Designing a minibinder for a bacterial peptidyl-prolyl cis-trans isomerase

The site on this bacterial peptidyl-prolyl cis-trans isomerase posed a problem of mixed chemistry. Aromatic and aliphatic side chains lay among charged residues and exposed backbone groups, spread over helices, strands and loops. A binder for such a surface has to shield nonpolar atoms from water while finding partners for the polar groups it covers.

The target sequence was: MRSSGSDDELRTITLHFRSFARFGVAPIVTRRADGLSIYRRGTSYNCQKSRKRRNAMKTASGLEYIEIEAGMGAQAESGKTVHVHYTGKFQNGQVFDSSIPRGEPLSFQLGAGRVIKGWDEGIALMKVGGKAQLIIPPHLGYGERGAGGVIPPNATLVFDVELVDVK

The starting design, a minibinder of 64 residues, was: MSEEEELLLKLLKLMRKYAGWEGGYAPYLDKMIKKAKKGELTEKQRKYIYKMYENFIKLREQNQ

Backbone model:
């Protein structure tokens, strides 16, 4: 067994968190869910009428870029600061991160290696106001290492992205 | 600092420690850690931090 102080710390804090929540200091959301429905409103996805034409491409690096909506504003450019709203999912649709609930887009310098390679490449294809889905193979993402136990090794990542602004 | 604020700070710091992607989750966590140390977390931010932590442990358990 690999001894890890971090894993012991996580376990201890998680037990404290769960105990703390049971005594009403944390937010309590109690709702009877008929049939034990999922708390998520995944129902927004039902569009049998997806009439949208998908402009999909796969780049030489293996990035798959699916344009959902063309932007009409400024072209993203390497070296510029971009502001991006995103939802990151695994291929099974499970969300691992999103800027949407935070109400605040992520800002970073494009093309500077501040984000995974699939983002530096994919966002550079967009104009402000645009929406796209990026399908990012592991070598353009977190590779064999994964990330923090949250992204498993060799994960293909799916990002729904909106380019909010370029400065 | 209240007991809740101490817990929130611990949750934030733990998530930050394991954040492997520097460009997304980590900057938000850094911002919230600063606010937590000053006692400036809003009620909406506190609720969201608890939800973030629930998802964080769920994903780690699924991947372990």
């Amino acid at each position: 067994m690999r001894s890890s102080g971090s894993d012991d710390e996580l376990r201890t804090i998680t037990l404290h968190f769960r105990s703390f929540a049971r005594f009403g200091v944390a937010p309590i959301v109690t709702r009877r869910a008929d049939g034990l429905s999922i708390y998520r409103r995944g129902t927004s996805y039902n569009c049998q009428k997806s009439r949208k034409r998908r402009n999909a491409m796969k780049t030489a690096s293996g990035l798959e870029y699916i344009e959902i909506e063309a932007g009409m504003g400024a072209q993203a450019e390497s070296g510029k600061t971009v502001h991006v709203h995103y939802t990151g999912k695994f291929q099974n649709g499970q969300v691992f991160d999103s800027s949407i609930p935070r109400g605040e887009p992520l800002s970073f310098q494009l093309g500077a290696g501040r984000v995974i390679k699939g983002w530096d490449e994919g966002i550079a294809l967009m104009k402000v106001g645009g929406k796209a889905q990026l399908i990012i193979p592991p070598h353009l993402g977190y590779g064999e290492r994964g990330a923090g136990g949250v992204i498993p090794p060799n994960a293909t990542l799916v990002f729904d992205v909106e380019l909010v602004d370029v400065k | 600092m209240s007991e809740e604020e101490e817990l929130l700070l611990k949750l934030l710091k733990l998530m930050r420690k394991y954040a492997g992607w520097e460009g997304g989750y980590a900057p938000y966590l850094d911002k919230m850690i600063k606010k937590a140390k000053k006692g400036e977390l809003t009620e909406k931010q506190r609720k969201y931090i608890y939800k973030m932590y629930e998802n964080f442990i769920k994903l780690r358990e699924q991947n372990q």

All structures described here were computed, as was every verdict on whether an edit strengthened, weakened or preserved binding; nothing was measured.

The binder had three helices. Helix 1 lay along the target's helical stretch from S6 to F20, and helix 2 met target D97, R102 and E104. Helix 3 reached from target T14 and F17 to the target loop spanning G148 to P152. A short loop joined the binder's first two helices. Each candidate was built from the running best, initially the starting design, and compared with it.

Candidate 1. Predicted binding after E4->Q was on par with that of the running best. Binder E4, near the start of helix 1, had rested against target F20 and V25, and the glutamine kept only F20. Elsewhere, binder Y18 lost its hold on target S6, and binder F56 its contact with target L10. Glutamine has nearly the shape of glutamate without the charge, so the charge seemed to matter little here. The edit was not kept.

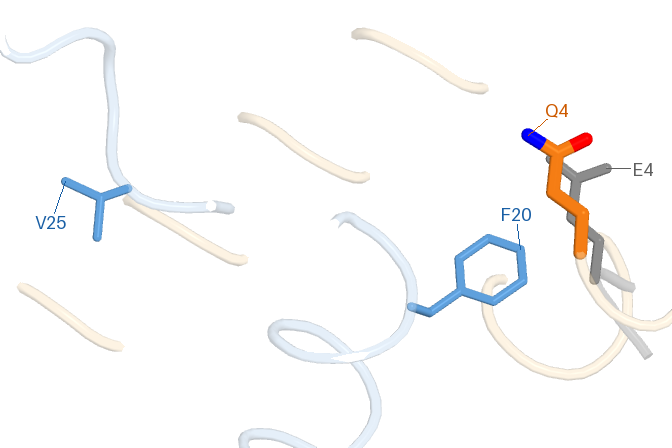
Binder edit E4->Q beside target F20 and V25, with the old side chain in gray, the new one in orange and target residues in blue. In every panel, a dashed line is a polar contact in that particular model; the text goes by what most predictions agree on, which may be fewer bonds.

Candidate 2. The E3->I + R60->H + Q64->S variant was predicted to bind the target far worse. Binder E3 in helix 1 had touched target F20, while the terminal Q64 had no steady partner. Binder R60 in helix 3 had formed a salt bridge with target D7, hydrogen-bonded to the backbone of G148, and lain against L10 and G149. Histidine is shorter than arginine and mostly uncharged, which made that edit a plausible cause, although it was not isolated. The variant could not be placed reliably on the target and was dropped.

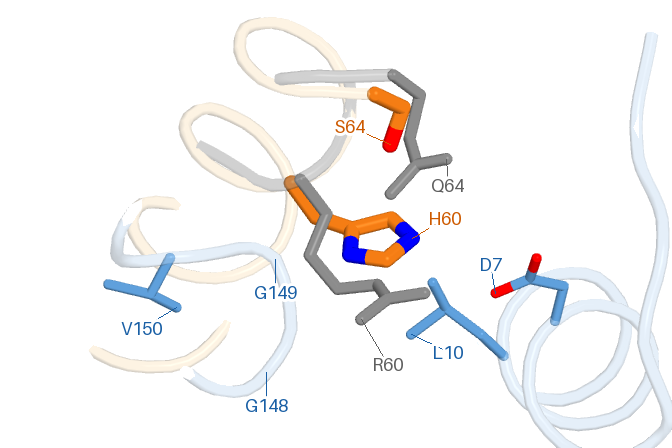
Binder edits R60->H and Q64->S, with target D7, L10 and G148 to V150.

Candidate 3. For F56->L, the computed consequence was a large loss of binding. Binder F56, on helix 3, had lain against target L10 and V150, linking a helix and a loop of the target. Leucine is also hydrophobic, but it may have been too small to replace the broad aromatic ring. No dependable model of the complex emerged to check that idea, and F56 stayed.

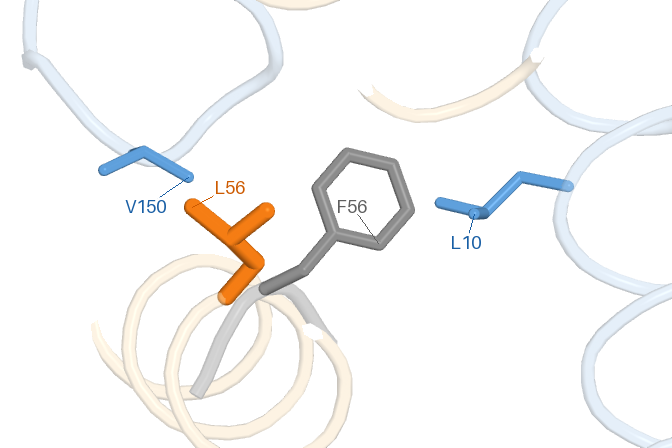
Binder edit F56->L, with target L10 and V150.

Candidate 4. With G23->I + R60->H + N63->D, the binder was expected to hold the target far less tightly. Binder G23, in the loop, had only grazed target L106. On helix 3, R60 had reached target D7 and G148, while binder N63 had hydrogen-bonded to the backbone of target G149 and V150 and touched P152. Aspartate lacks the hydrogen-bond donor of the asparagine side chain, so the end of helix 3 may have lost its grip. The bound arrangement was too uncertain to show this, and no single edit could be blamed. The set was discarded.

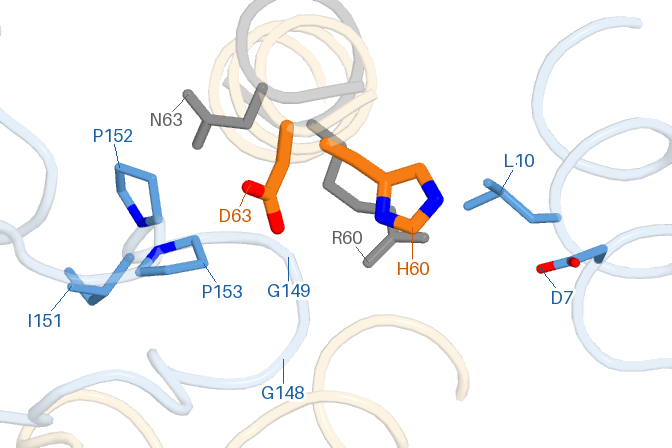
Binder edits R60->H and N63->D, with target D7, L10, G148, G149 and I151 to P153.

Candidate 5. Modelled binding after K31->Y was far worse than that of the running best. Binder K31, on helix 2, had formed a salt bridge with target E104. Tyrosine put a bulky neutral ring in place of a flexible positive side chain, so either the lost charge or the added bulk could have been responsible. The variant had no trustworthy placement on the target, and K31 was retained.

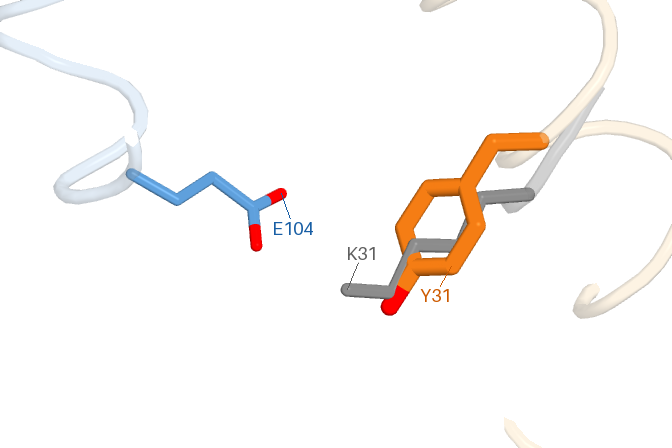
Binder edit K31->Y, with target E104.

Candidate 6. The G20->I variant was predicted to bind worse. Binder G20, in the loop, had just brushed target A147, and isoleucine made fuller contact with it. Binder Y48 also gained hydrogen bonds to target R102 and the backbone of S98, while binder F56 lost target L10. These contacts did not explain the decline. Glycine allows backbone angles that isoleucine resists, so strain in the loop was one possibility. The edit was set aside.

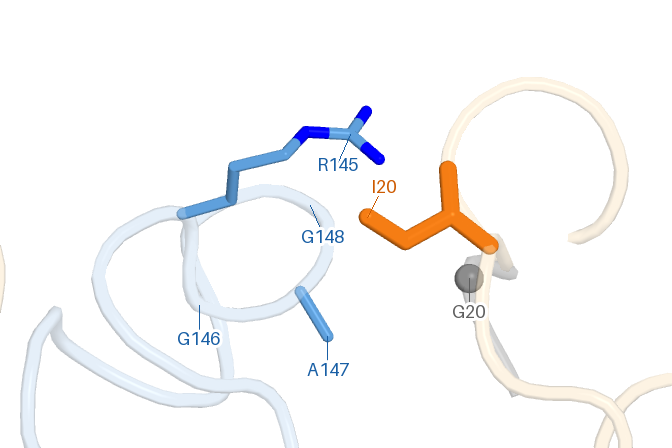
Binder edit G20->I, with target R145 to G148.

Candidate 7. For L11->F + P27->W + R60->H, the calculation indicated that binding worsened sharply. Binder L11 in helix 1 had leaned on target F17, and binder P27 in helix 2 had scarcely reached target L106. The larger rings may have crowded the interface, but the complex could not be modelled with confidence. Like candidates 2 and 4, this one also removed the arginine that reached target D7 and G148. The recurrence cast suspicion on R60->H without proving it harmful alone. None of the edits was kept.

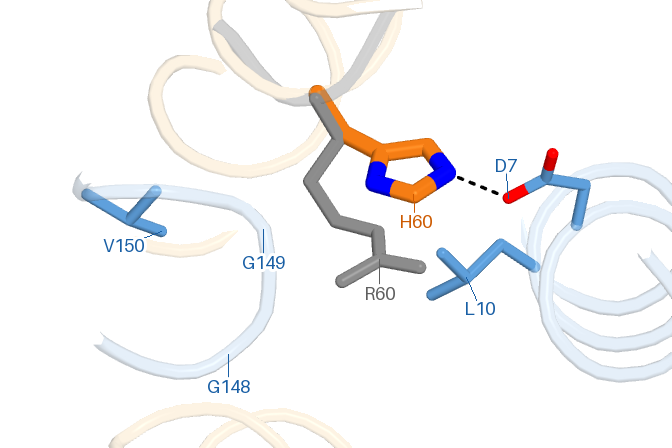
Binder edit R60->H, with target D7, L10 and G148 to V150.

Candidate 8. With L7->M + L11->M + G24->L, the modelled binder appeared to bind less tightly. On helix 1, binder M7 kept target H16 but gave up F17 and F20, whereas binder M11 still touched target F17. Binder Y18 lost target S6. In the loop, G24 had only skimmed the surface, and its replacement reached a hydrophobic pocket lined by target Y86, V115, W119 and F159. Any benefit from that burial may have been outweighed by looser packing on helix 1 or the loss of a flexible glycine. The starting design remained the running best.

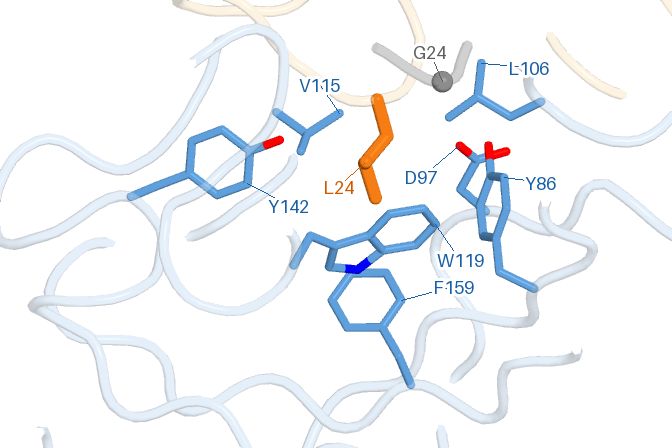
Binder edit G24->L, with target residues including Y86, V115, W119 and F159.

Candidate 9. Predicted binding after G23->F was better than that of the running best. Where the binder's loop glycine had made only glancing contact with target L106, phenylalanine settled against target Y86, W119 and F159. Burying a nonpolar ring among these aromatic side chains was the likely source of the gain. This was the pocket reached in candidate 8, now entered from the neighboring position with G24 and helix 1 unedited. The variant became the running best.

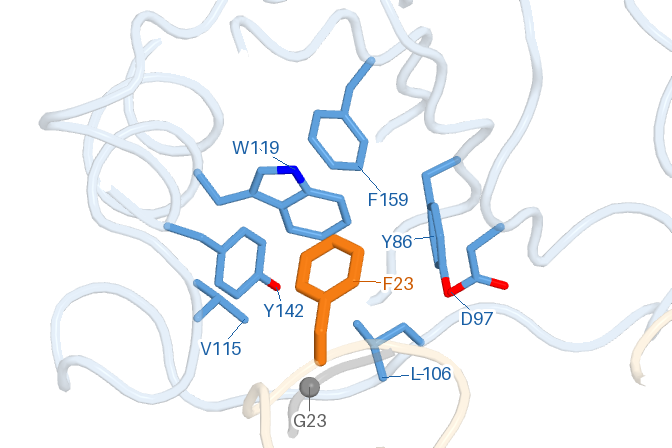
Binder edit G23->F, with target residues including Y86, L106, W119 and F159.

Candidate 10. The N63->Q variant was computed to bind worse. Near the end of helix 3, the glutamine touched target G149 and P152, but the asparagine's hydrogen bonds to the backbone of target G149 and V150 were gone. Binder K17 also lost its hydrogen bond to target S6, and binder R60 its contact with target G149. The extra methylene probably carried the amide out of register with the target backbone. N63 was retained.

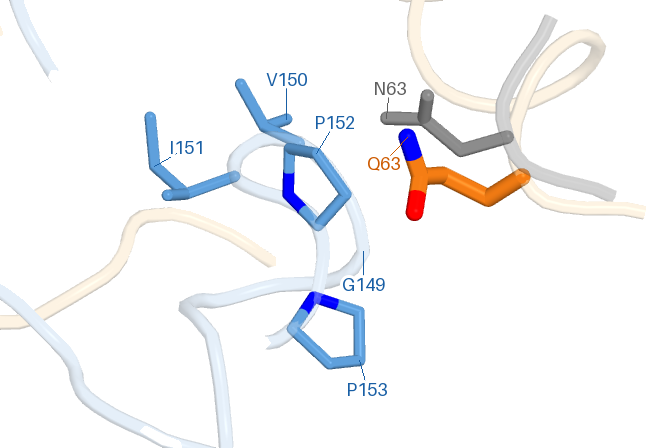
Binder edit N63->Q, with target G149 to P153.

Candidate 11. For W21->F, the prediction was that binding held about level. Binder W21, in the loop, had rested on target Y142. Phenylalanine kept that contact and added target A147, while binder I57 picked up target L10. The smaller ring apparently served as well as the indole, but it offered no clear advantage and was not adopted.

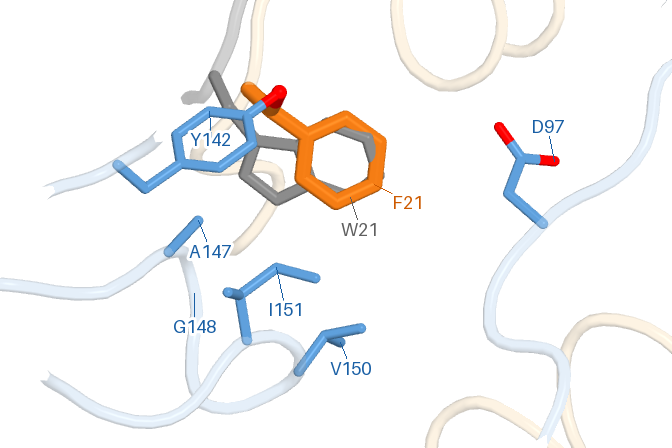
Binder edit W21->F, with target residues including Y142 and A147.

Candidate 12. With E22->G, the binder was predicted to bind more tightly. The loop glutamate had only lightly touched target R114 and V115, and glycine remained in marginal contact with them and with Y142. Next door, however, the backbone of binder W21 gained a hydrogen bond to target Y142. Removing a charged side chain that lacked a firm partner may have let the loop settle against the pocket. The edit was carried forward alongside F23.

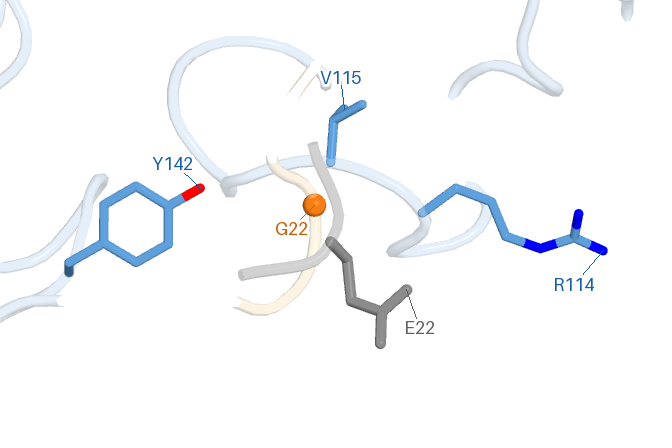
Binder edit E22->G, with target R114, V115 and Y142.

Candidate 13. Computed binding after W21->Y + G22->M + F23->I was better than that of the running best. Binder Y21 lost the backbone hydrogen bond and only grazed target Y142 and G148. Binder M22 nestled against target F96, A147, V150 and I151, a nonpolar patch that glycine had left unused. Binder F23 had by then been resting only on target Y142. The isoleucine replacing it fitted against target V115, I116 and W119, and its backbone hydrogen-bonded to target Y86 and Y142. On helix 1, binder L14 regained target E9, and binder Y18 regained target S6. The loop seemed to benefit from combining hydrophobic burial with satisfied backbone groups, though no edit could be credited alone. All three were carried forward.

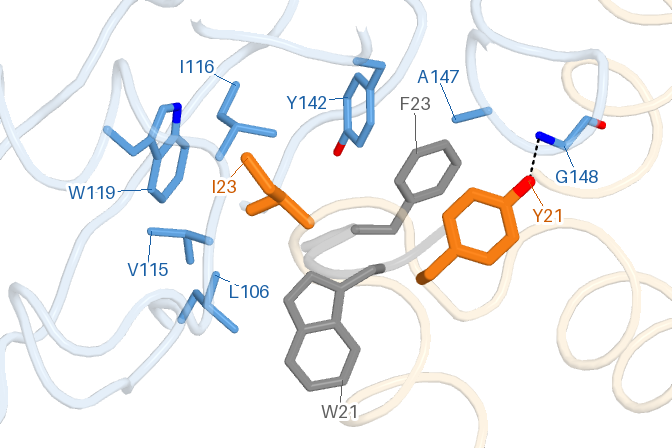
Binder edits F23->I and W21->Y, with target residues including V115, I116, W119, Y142 and G148.

Candidate 14. The L14->R variant was expected to bind about as well as the running best. Binder L14 in helix 1 had touched target E9, L10 and I13. Arginine kept only L10 and formed no salt bridge with E9. Binder Y18 exchanged target S6 and L10 for G148, binder M22 added target Y142, and the backbone of binder Y25 hydrogen-bonded to target D97. Gains and losses may have cancelled, and the edit was not kept.

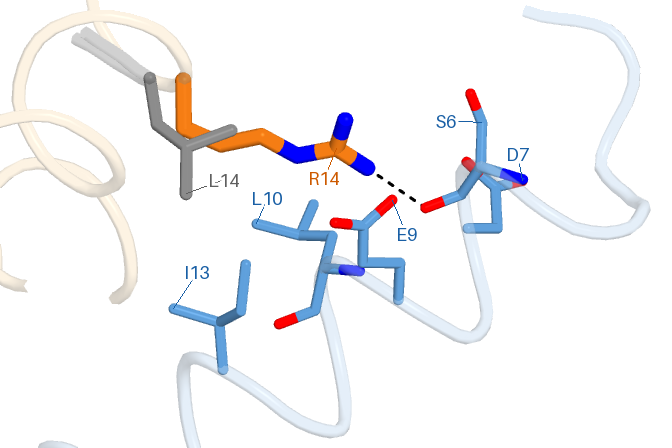
Binder edit L14->R, with target S6, D7, E9, L10 and I13.

Candidate 15. For L14->F + I23->L + Y53->M, the predicted result was far weaker binding. Binder F14 kept the leucine's partners, although binder Y18 lost target L10. Binder L23 stayed in the pocket, against target L106, V115, W119 and F159, but lost contact with target I116 and the backbone hydrogen bond to target Y86. On helix 3, M53 still touched target F17 but lacked the tyrosine's packing and hydrogen bond with target T14. The changes at binder positions 23 and 53 were thus the likelier causes, though their shares could not be separated. The edits were rejected.

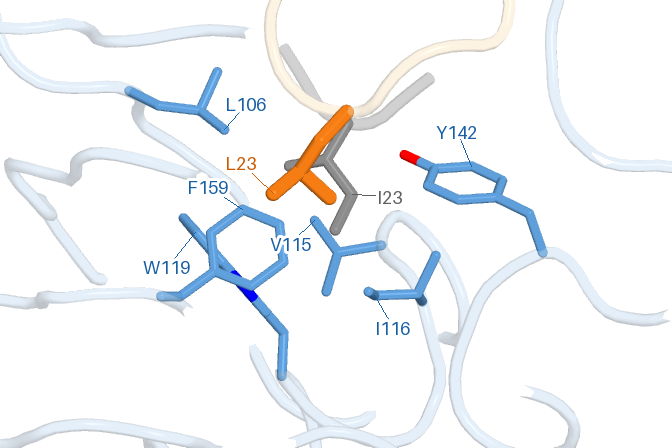
Binder edit I23->L, with target L106, V115, I116, W119, Y142 and F159.

Candidate 16. With Y21->R, the modelled binder appeared to bind about as tightly as before. The loop tyrosine had hardly engaged the target, whereas arginine lay against target Y142 and hydrogen-bonded to it through the binder backbone. It also brought a positive charge close to target R145. Meanwhile binder Y18 lost target L10, binder M22 lost target F96, and binder I23 lost its hydrogen bond to target Y86. These costs plausibly offset the gain, and Y21 stayed.

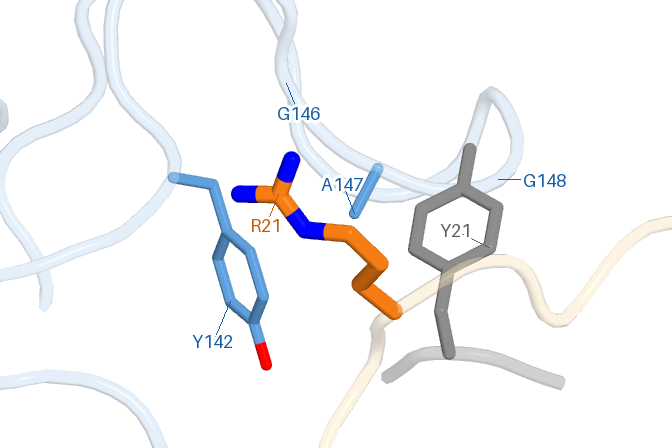
Binder edit Y21->R, with target Y142 and G146 to G148.

The best design overall was candidate 13, which differed from the start by W21->Y + E22->M + G23->I. Its interface was modelled with confidence, and it was predicted to bind far better than the starting design.

Its sequence was: MSEEEELLLKLLKLMRKYAGYMIGYAPYLDKMIKKAKKGELTEKQRKYIYKMYENFIKLREQNQ

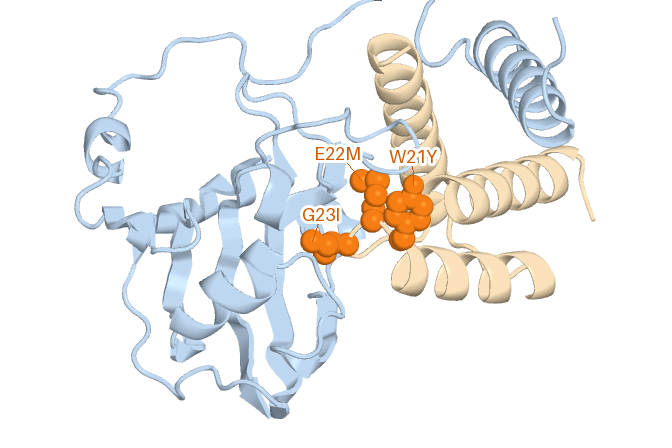
The whole final complex, with the target in pale blue, the binder in pale orange and the side chains that differ from the start as orange spheres.

The predictions favored a binder whose loop filled the target's hydrophobic pocket while its helices kept their original residues. Binder position 23 benefited from a nonpolar side chain near target W119. Phenylalanine helped on its own, and the best loop had isoleucine there, with its backbone bonded to target Y86 and Y142. At binder position 22, glycine was preferred to glutamate, and the best loop used methionine to cover target F96, A147, V150 and I151. Binder positions 4, 14 and 21 were more tolerant, each accepting a different side chain with little predicted change.

On the helices, the predictions favored an aromatic F56 against target V150, a positive K31 opposite target E104, and the short amide of N63 against the backbone of target G149 and V150. With less certainty, because they changed only alongside other residues, they also supported keeping binder L7, G24, Y53 and R60. They argued against isoleucine in place of binder G20, and against assuming that similar side chains are interchangeable, since even F56->L and N63->Q lowered predicted binding.